Designing a minibinder against a GNAT family acetyltransferase

The target was an acetyltransferase (GNAT) family protein, shown here as a sequence that may be just one of its domains: MPERADAPGRPGIRVRLYDPQRPADRAAVLEICLKTGDAGSDATAAYPDPRELTERYAAPYLGLEPALAFVAEQEGDGGDGHGAVLGYVLGASDTRSFAARFAARESSLSAAVRAEHAAGMLLPEIGEFPAHLHVDLLPVAQGRGVGRMLVETVLDALHADGVRGVHLVVDPRNTGALAFYPRLGFTESRRTADGVVFVCALAR

The starting binder: DEEEDEELEELFAVALVVFGIIAEHRENGDDDSDDDFDEEKQIRNYVDFFIDLYDILAERVKNSDSRGEYEKKIDLRRELLFLF

Computed backbone of the complex, before any changes:
């Protein structure tokens, strides 16, 4: 469906770099990760300790590669000149080296859990498509072109860094994401019961 | 240093889990001759990951006063890598 114009009086949404010096940015990314962590739906009930989710899919990216983390925020004049953060994209420029840094990172996750998760990142695609992404949007930000803005921003950053390709994994239950990535030029590389791998070459 | 030793033991536990994954993959990788290249690439991914993790651990040892015992563990890890 075509994107709809925002309602009159509704603030626009802009994409900017995550600021590691703003606790509000970190708090927002972790909250959104939890609210979208069940194939796009709210995972709060499944994670009584939210660190079981956020230490896998959010916090390591913010700590290890903050330069590839971007947030979508509502335009406006909040107390510090920023509006509400409604979504994000998180990137890792080289999955193999990221996985090693993930496994070595200080975390509430045990060493065994970190090793298992890190090894799970080592997909066959990482040679040709070394970077990977996570993208999550609150429902209020969906259907407004925000996901496209976030992805295009991180792809531009990866391209500027000389990265030749990127992949991501979509939960098969997340039908919105399955429809979204092909429209952005991603192609399906592989499909299993647990994940659909999309890839995108980054032209010089 | 007891705190540093506990951290290092945890990191060796990570390495042992990675070795288990590598060994399991090599056993299963012989089941499909048409995908030999993809299986070899995947095993290489695991080996390179383990080498990267080893380099992180080795750098921590260089910055530590407890080098003697930890260096023996690192040397053993190097010997295990040559088995692959």
């Amino acid at each position: 469906m075509p994107e709809r114009a925002d309602a009159p009086g509704r603030p626009g949404i802009r994409v900017r770099l995550y600021d590691p010096q703003r606790p509000a940015d970190r708090a927002a990314v972790l909250e959104i990760c939890l609210k979208t962590g069940d194939a796009g739906s709210d995972a709060t009930a499944a994670y009584p300790d939210p660190r079981e989710l956020t230490e896998r899919y959010a916090a390591p990216y913010l700590g290890l590669e903050p330069a590839l983390a971007f947030v979508a925020e509502q335009e406006g004049d909040g107390g510090d000149g920023h509006g509400a953060v409604l979504g994000y994209v998180l990137g890792a420029s080289d999955t193999r080296s990221f996985a090693a840094r993930f496994a070595a990172r200080e975390s509430s996750l045990s060493a065994a859990v970190r090793a298992e998760h890190a090894a799970g990142m080592l997909l066959p695609e990482i040679g040709e498509f070394p970077a990977h992404l996570h993208v999550d949007l609150l429902p209020v930000a969906q259907g407004r072109g925000v996901g496209r803005m976030l992805v295009e921003t991180v792809l531009d950053a990866l391209h500027a860094d000389g990265v030749r390709g990127v992949h991501l994994v979509v939960d098969p239950r997340n039908t919105g994401a399955l429809a979204f990535y092909p429209r952005l030029g991603f192609t399906e590389s592989r499909r299993t019961a647990d994940g659909v791998v999309f890839v995108c070459a980054l032209a010089r | 240093d007891e705190e540093e030793d506990e951290e290092l033991e945890e990191l060796f536990a990570v390495a042992l889990v990675v070795f288990g994954i590598i060994a399991e993959h090599r056993e299963n990788g012989d089941d499909d001759s048409d995908d030999d290249f993809d299986e070899e690439k995947q095993i290489r991914n695991y080996v390179d990951f383990f080498i990267d993790l080893y380099d992180i651990l080795a750098e921590r040892v260089k910055n530590s006063d407890s080098r003697g015992e930890y260096e023996k563990k690192i040397d053993l890890r190097r010997e295990l890598l040559f088995l692959f």

All structures and binding effects below are computed predictions, and none is an experimental result.

The first design put valine in place of Tyr46, on the binder's second helix, and was predicted to weaken binding. The tyrosine had rested against the target's Ala119 and Leu122, and with valine the binder could not be placed reliably. A short, branched side chain may have fallen short of that greasy patch. The starting binder remained the running best.

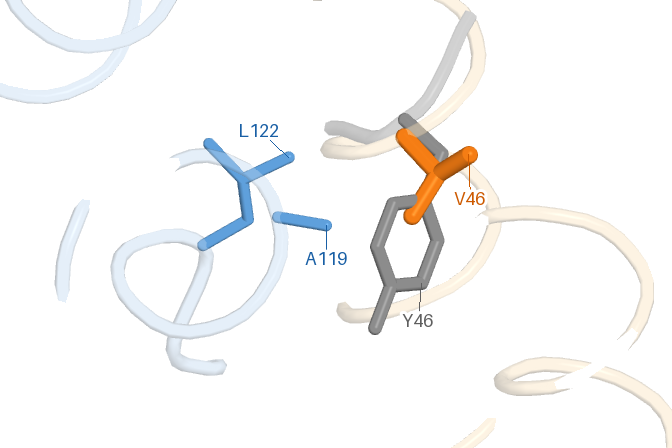
Valine in place of binder Tyr46 near target Ala119 and Leu122, with the old side chain gray, the new one orange and the target's residues blue. The close-ups each come from a single predicted structure, whose polar contacts are dashed; the text goes by what most predictions agree on, which may be fewer bonds.

Leucine in place of Phe49, one turn along that helix, was predicted to strengthen binding. Like the ring, leucine touched the target's Ala99, Ala100, Ala118 and Leu122, but it traded Ala103 for Ala119. The binder's first helix also gained contacts, including Leu11 with target Ala104. Alanines make a shallow surface, and the smaller side chain may have let both helices settle onto it. This became the running best.

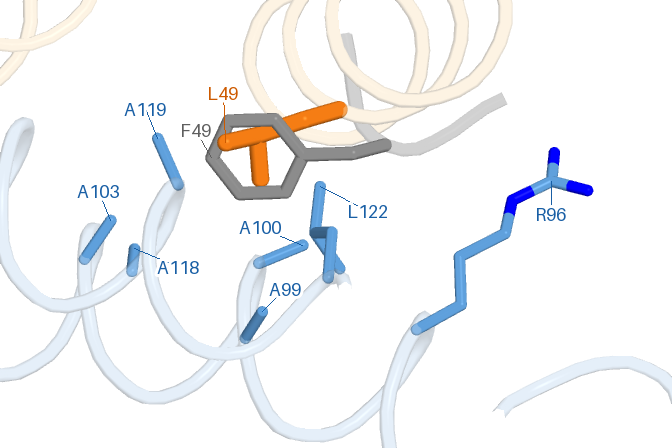
Leucine in place of binder Phe49, with target Ala99, Ala100, Ala103, Ala118, Ala119 and Leu122.

With threonine in place of Gln42, also on the second helix, predicted binding weakened sharply. The glutamine had hydrogen-bonded to the backbone of target Leu122, whereas the new design had no dependable binding position. Threonine is shorter and branches next to the backbone, which suits helices poorly, and either property could have mattered.

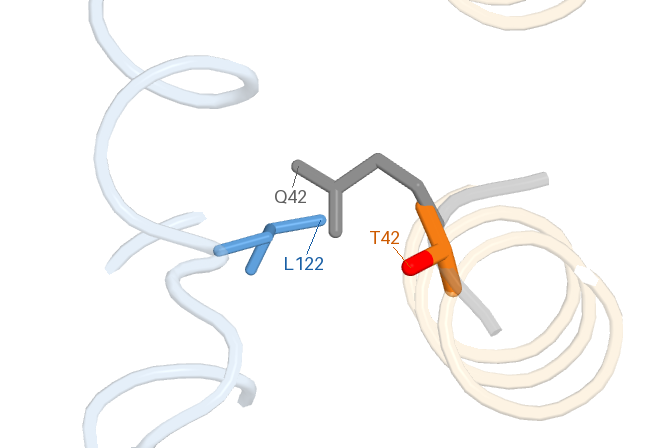
Threonine in place of binder Gln42, beside target Leu122.

The next design combined lysine in place of Asp48 with phenylalanine in place of Leu49, and was predicted to weaken binding. The aspartate's salt bridge with target Arg96 gave way to two positive charges side by side. The returning ring, already disfavored on its own, lost the contact with target Ala119. Both mutations may have contributed.

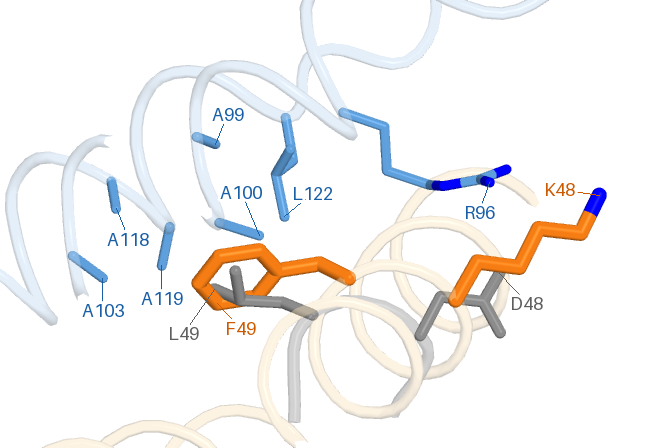
Lysine and phenylalanine in place of binder Asp48 and Leu49, with target residues including Arg96 and Ala119.

Aspartate in place of Val14, together with glutamate in place of Asp48, was predicted to weaken binding greatly. No reliable complex emerged. Val14, on the first helix, had nestled among the target's Ala103, Ala111, Arg114 and Ala115, a largely nonpolar setting where burying a charge is probably costly. Glutamate kept the charge that had paired with target Arg96 but lengthened its reach, and the two effects could not be separated.

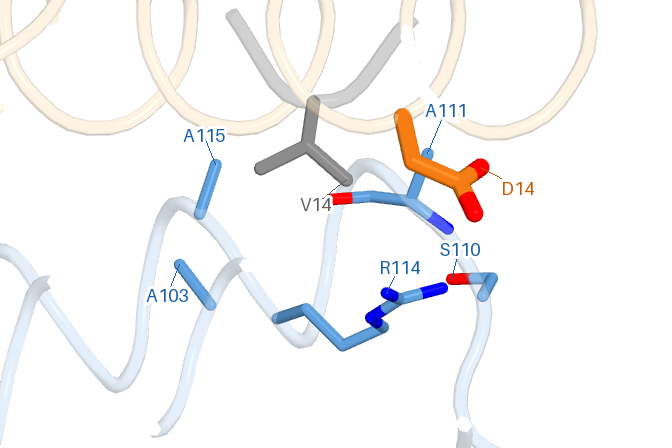
Aspartate in place of binder Val14, laid onto the earlier design's pose near target Ala103, Ala111, Arg114 and Ala115.

Tryptophan in place of Leu11, leucine in place of Tyr46 and glutamine in place of Asp48 were together predicted to weaken binding by a wide margin. The tryptophan still met target Ala104, and the leucine still met target Ala119. Glutamine stayed against target Arg96 but, being neutral, could not form the salt bridge. That was the clearest chemical loss, though the two changes in size may also have hurt.

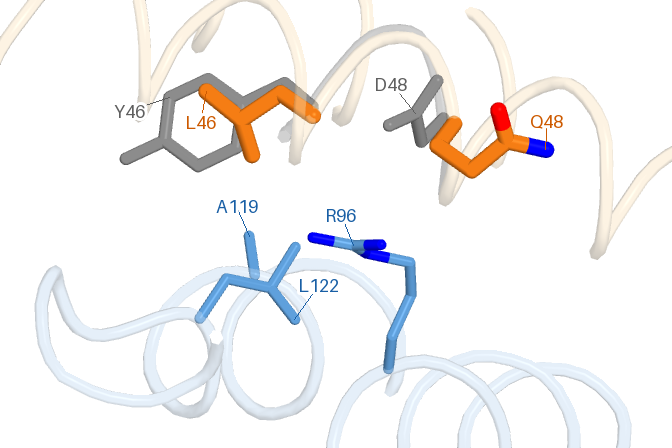
Leucine and glutamine in place of binder Tyr46 and Asp48, with target Arg96, Ala119 and Leu122.

A design with glycine in place of Ala13 and lysine in place of Leu49 was predicted to bind far more weakly. Ala13 had only grazed target Ala111, while Leu49 had sat at the heart of the alanine patch, and the model could no longer settle on a position for the binder. Lysine would bring a charge into that nonpolar spot, and glycine tends to loosen helices, so either could have been responsible.

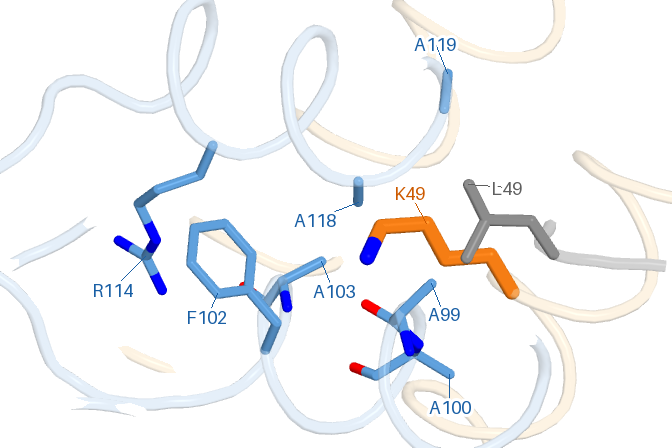
Lysine in place of binder Leu49, laid onto the earlier design's pose near target Ala99, Ala100, Ala118 and Ala119.

Isoleucine in place of Leu11, paired with arginine in place of Lys41, was predicted to strengthen binding. Isoleucine kept the contact with target Ala104. On the second helix, arginine reached target Pro124 where lysine had made no lasting contact, perhaps because its broad, flat tip could lie against the proline ring. Binder Asn45 also gained a hydrogen bond to the backbone of target Ala119. Both mutations entered the running best.

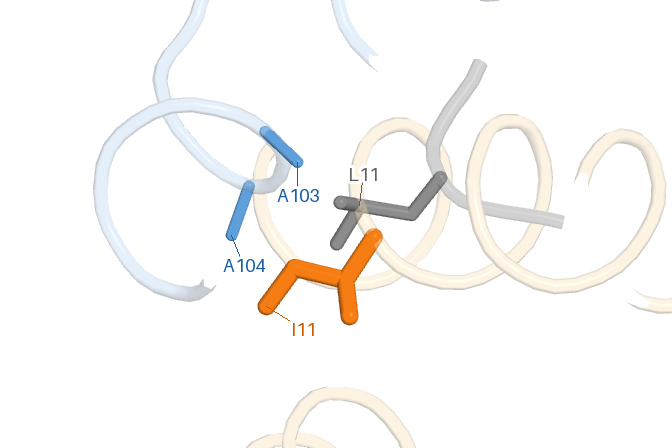
Isoleucine in place of binder Leu11, with target Ala103 and Ala104.

Glutamate in place of Ala13 left predicted binding essentially unchanged. The longer side chain leaned on target Ala111, which the alanine had only brushed. The position probably lay at the rim, where a charge could stay in water, and the running best kept its alanine.

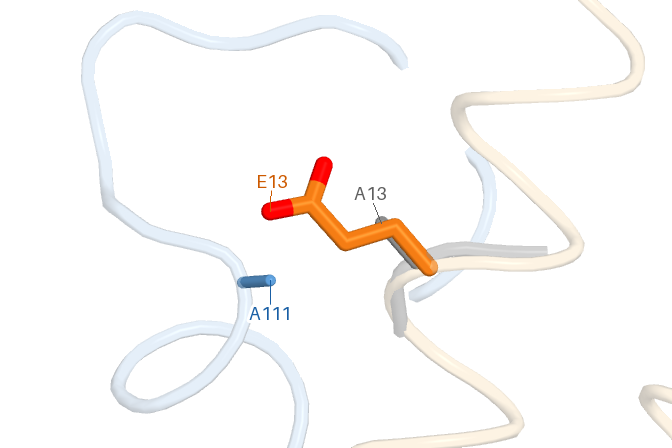
Glutamate in place of binder Ala13, next to target Ala111.

Threonine in place of Val17 and lysine in place of Arg41 were jointly predicted to weaken binding severely. The threonine, on the first helix, kept valine's contact with target Ala112 and added Ala115. Lysine lost hold of target Pro124, and binder Asn45 lost its hydrogen bonds to the backbone of target Ala119 and Leu122. This suggested that arginine had helped steady that end of the interface, although it was not changed alone.

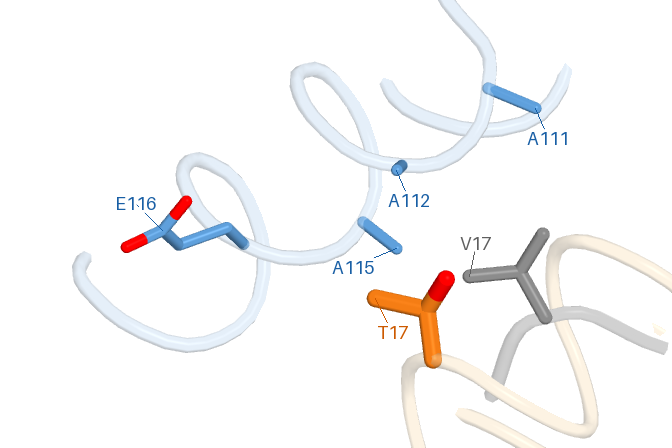
Threonine in place of binder Val17, with target Ala111, Ala112, Ala115 and Glu116.

Glutamate in place of Asp65 made no real difference to predicted binding. Neither side chain at this loop position touched the target consistently, and the charge stayed the same. The mutation was not kept.

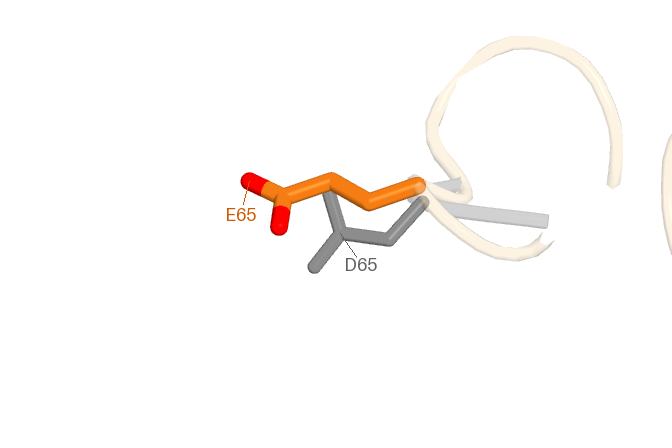
Glutamate in place of binder Asp65, with no target residue close enough to draw.

Another design put glutamate in place of Leu16, threonine in place of Val17 and asparagine in place of Asp38, and was predicted to strengthen binding. Binder positions 16 and 38, on the first and second helices, had no stable target contact before or after. Threonine skimmed the target's Ala111, Ala112 and Ala115, where valine had pressed on Ala112. Elsewhere, binder Tyr46 gained target Ala115, but binder Glu10 lost its salt bridge with target Arg114. The contacts did not readily explain the gain. All three mutations joined the running best, and threonine's presence here pointed further toward Lys41 as the trouble in the earlier pairing.

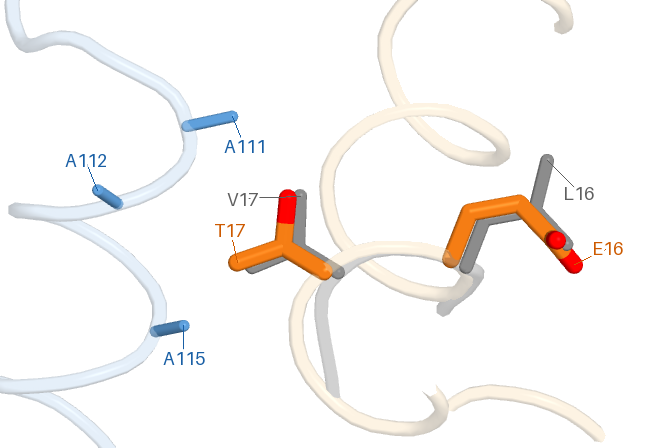
Threonine and glutamate in place of binder Val17 and Leu16, with target Ala111, Ala112 and Ala115.

On its own, alanine in place of Val14 was predicted to weaken binding. The valine had been seated against the target's Ala111, Arg114 and Ala115, whereas alanine made only glancing contact with Ala103 and Ala104. Binder Ile11 also came away from target Ala104. A lone methyl group was probably too small to fill the space between the target's helices.

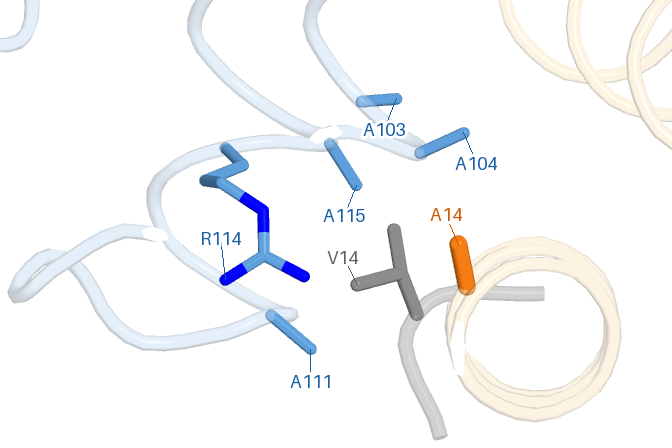
Alanine in place of binder Val14, among target Ala103, Ala104, Ala111, Arg114 and Ala115.

Predicted binding also weakened when alanine in place of Val14 came with glutamate in place of Asp48 and asparagine in place of Arg60. Alanine again gave up the valine's contacts, touching target Ala104 instead. Glutamate, despite its charge, lost the salt bridge with target Arg96, which hinted that length mattered there. Asparagine, on the second helix, lost the arginine's faint contact with target Ala104. The alanine alone could have accounted for the outcome.

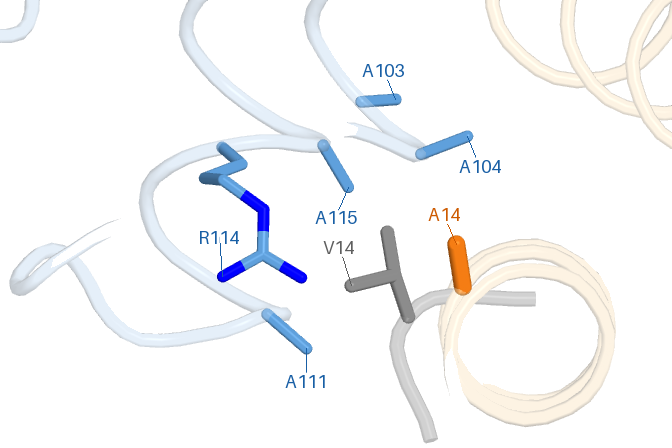
Alanine in place of binder Val14, with target Ala103, Ala104, Ala111, Arg114 and Ala115.

With histidine in place of Glu7, early in the first helix, predicted binding stayed about level. The glutamate had sat near the like charge of target Glu106. Histidine rested against that residue and hydrogen-bonded to the backbone of target Ala104, but these likely exposed contacts seemed to count for little. The running best kept Glu7.

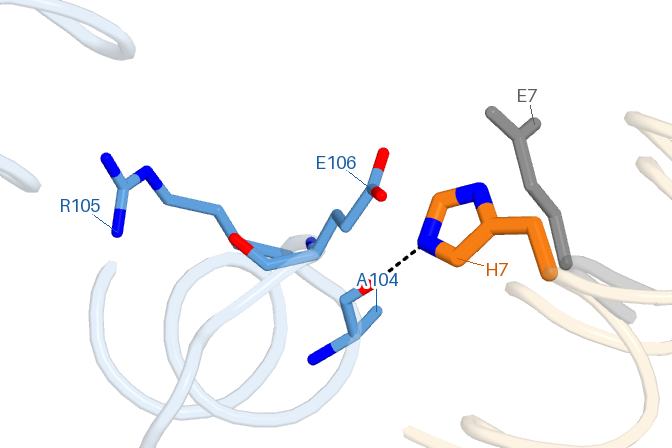
Histidine in place of binder Glu7, with target Ala104, Arg105 and Glu106.

Glutamate in place of Ala13 plus alanine in place of Val14 was predicted to weaken binding. This time the glutamate made no lasting contact, even with target Ala111, and the alanine once more lost the target's Ala111, Arg114 and Ala115. Given how each had fared singly, the missing valine was the likelier cause.

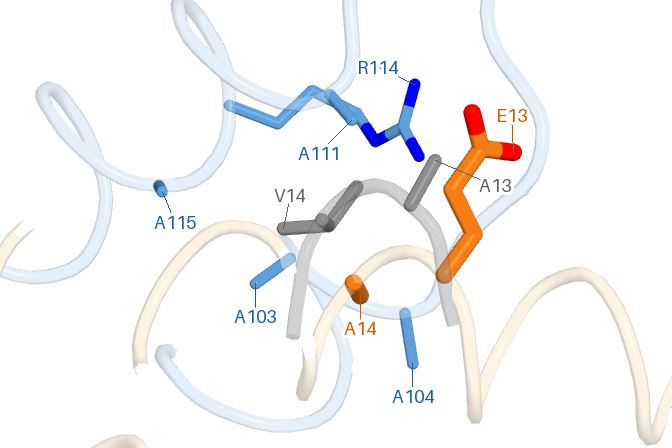
Glutamate and alanine in place of binder Ala13 and Val14, with target Ala103, Ala104, Ala111, Arg114 and Ala115.

Isoleucine in place of Gln42 was predicted to weaken binding drastically. By now the glutamine had no consistent target contact, and isoleucine made none either, so direct contacts did not explain it. Farther away, binder Val14 lost target Arg114 and binder Leu53 lost target Ala103. Isoleucine branches next to the backbone as threonine does, so both replacements may have disturbed the second helix.

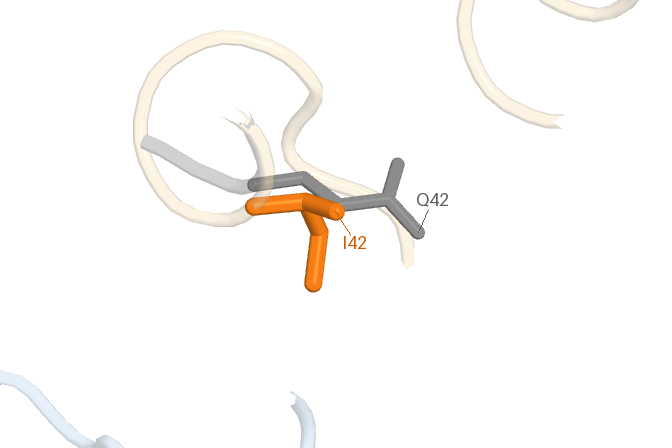
Isoleucine in place of binder Gln42, with no target residue near enough to draw.

Histidine in place of Glu7, alanine in place of Val14 and isoleucine in place of Gln42 together were predicted to weaken binding heavily. The binder could not be positioned with confidence, leaving no new contacts to read. The outcome matched the single mutations, among which histidine had been neutral and the other two costly.

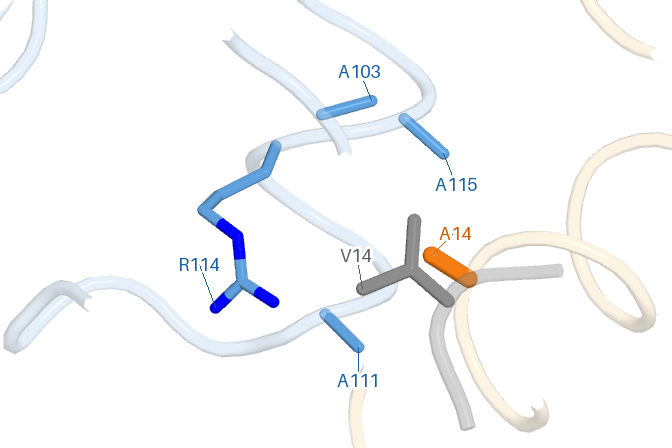
Alanine in place of binder Val14, near target Ala103, Ala111, Arg114 and Ala115.

The best design overall carried Ile11, Glu16, Thr17, Asn38, Arg41 and Leu49. It had a confidently modelled interface and was predicted to bind far more strongly than the starting binder.

Its sequence: DEEEDEELEEIFAVAETVFGIIAEHRENGDDDSDDDFNEERQIRNYVDLFIDLYDILAERVKNSDSRGEYEKKIDLRRELLFLF

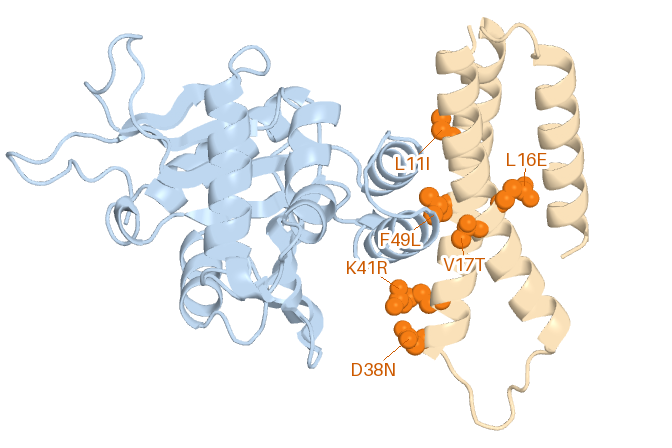
The final complex, with the target pale blue, the binder pale orange and the side chains that differ from the start as orange spheres.

For this target, the predictions favored medium-sized nonpolar side chains across its alanine-rich helices. Binder Leu49 covered target Ala100, Ala118 and Ala119, and binder Val14 fitted against target Ala111, Arg114 and Ala115. The binder's Ile11, Leu53 and Ile56 gathered around target Ala104, while its Tyr46 covered target Ala115 and Ala119. Polar residues held the edges: binder Asp48 and Asp52 formed salt bridges with target Arg96, binder Asn45 hydrogen-bonded to the target's backbone, and binder Arg41 lay against target Pro124.

On the binder, the predictions argued against phenylalanine at 49, alanine at 14, valine at 46, and threonine or isoleucine in place of Gln42. Less firmly, since these mutations came only in combinations, they disfavored a charge at 14 or 49, replacing Asp48, and lysine at 41. Positions 7, 13 and 65 tolerated the single mutations tried, with no predicted gain.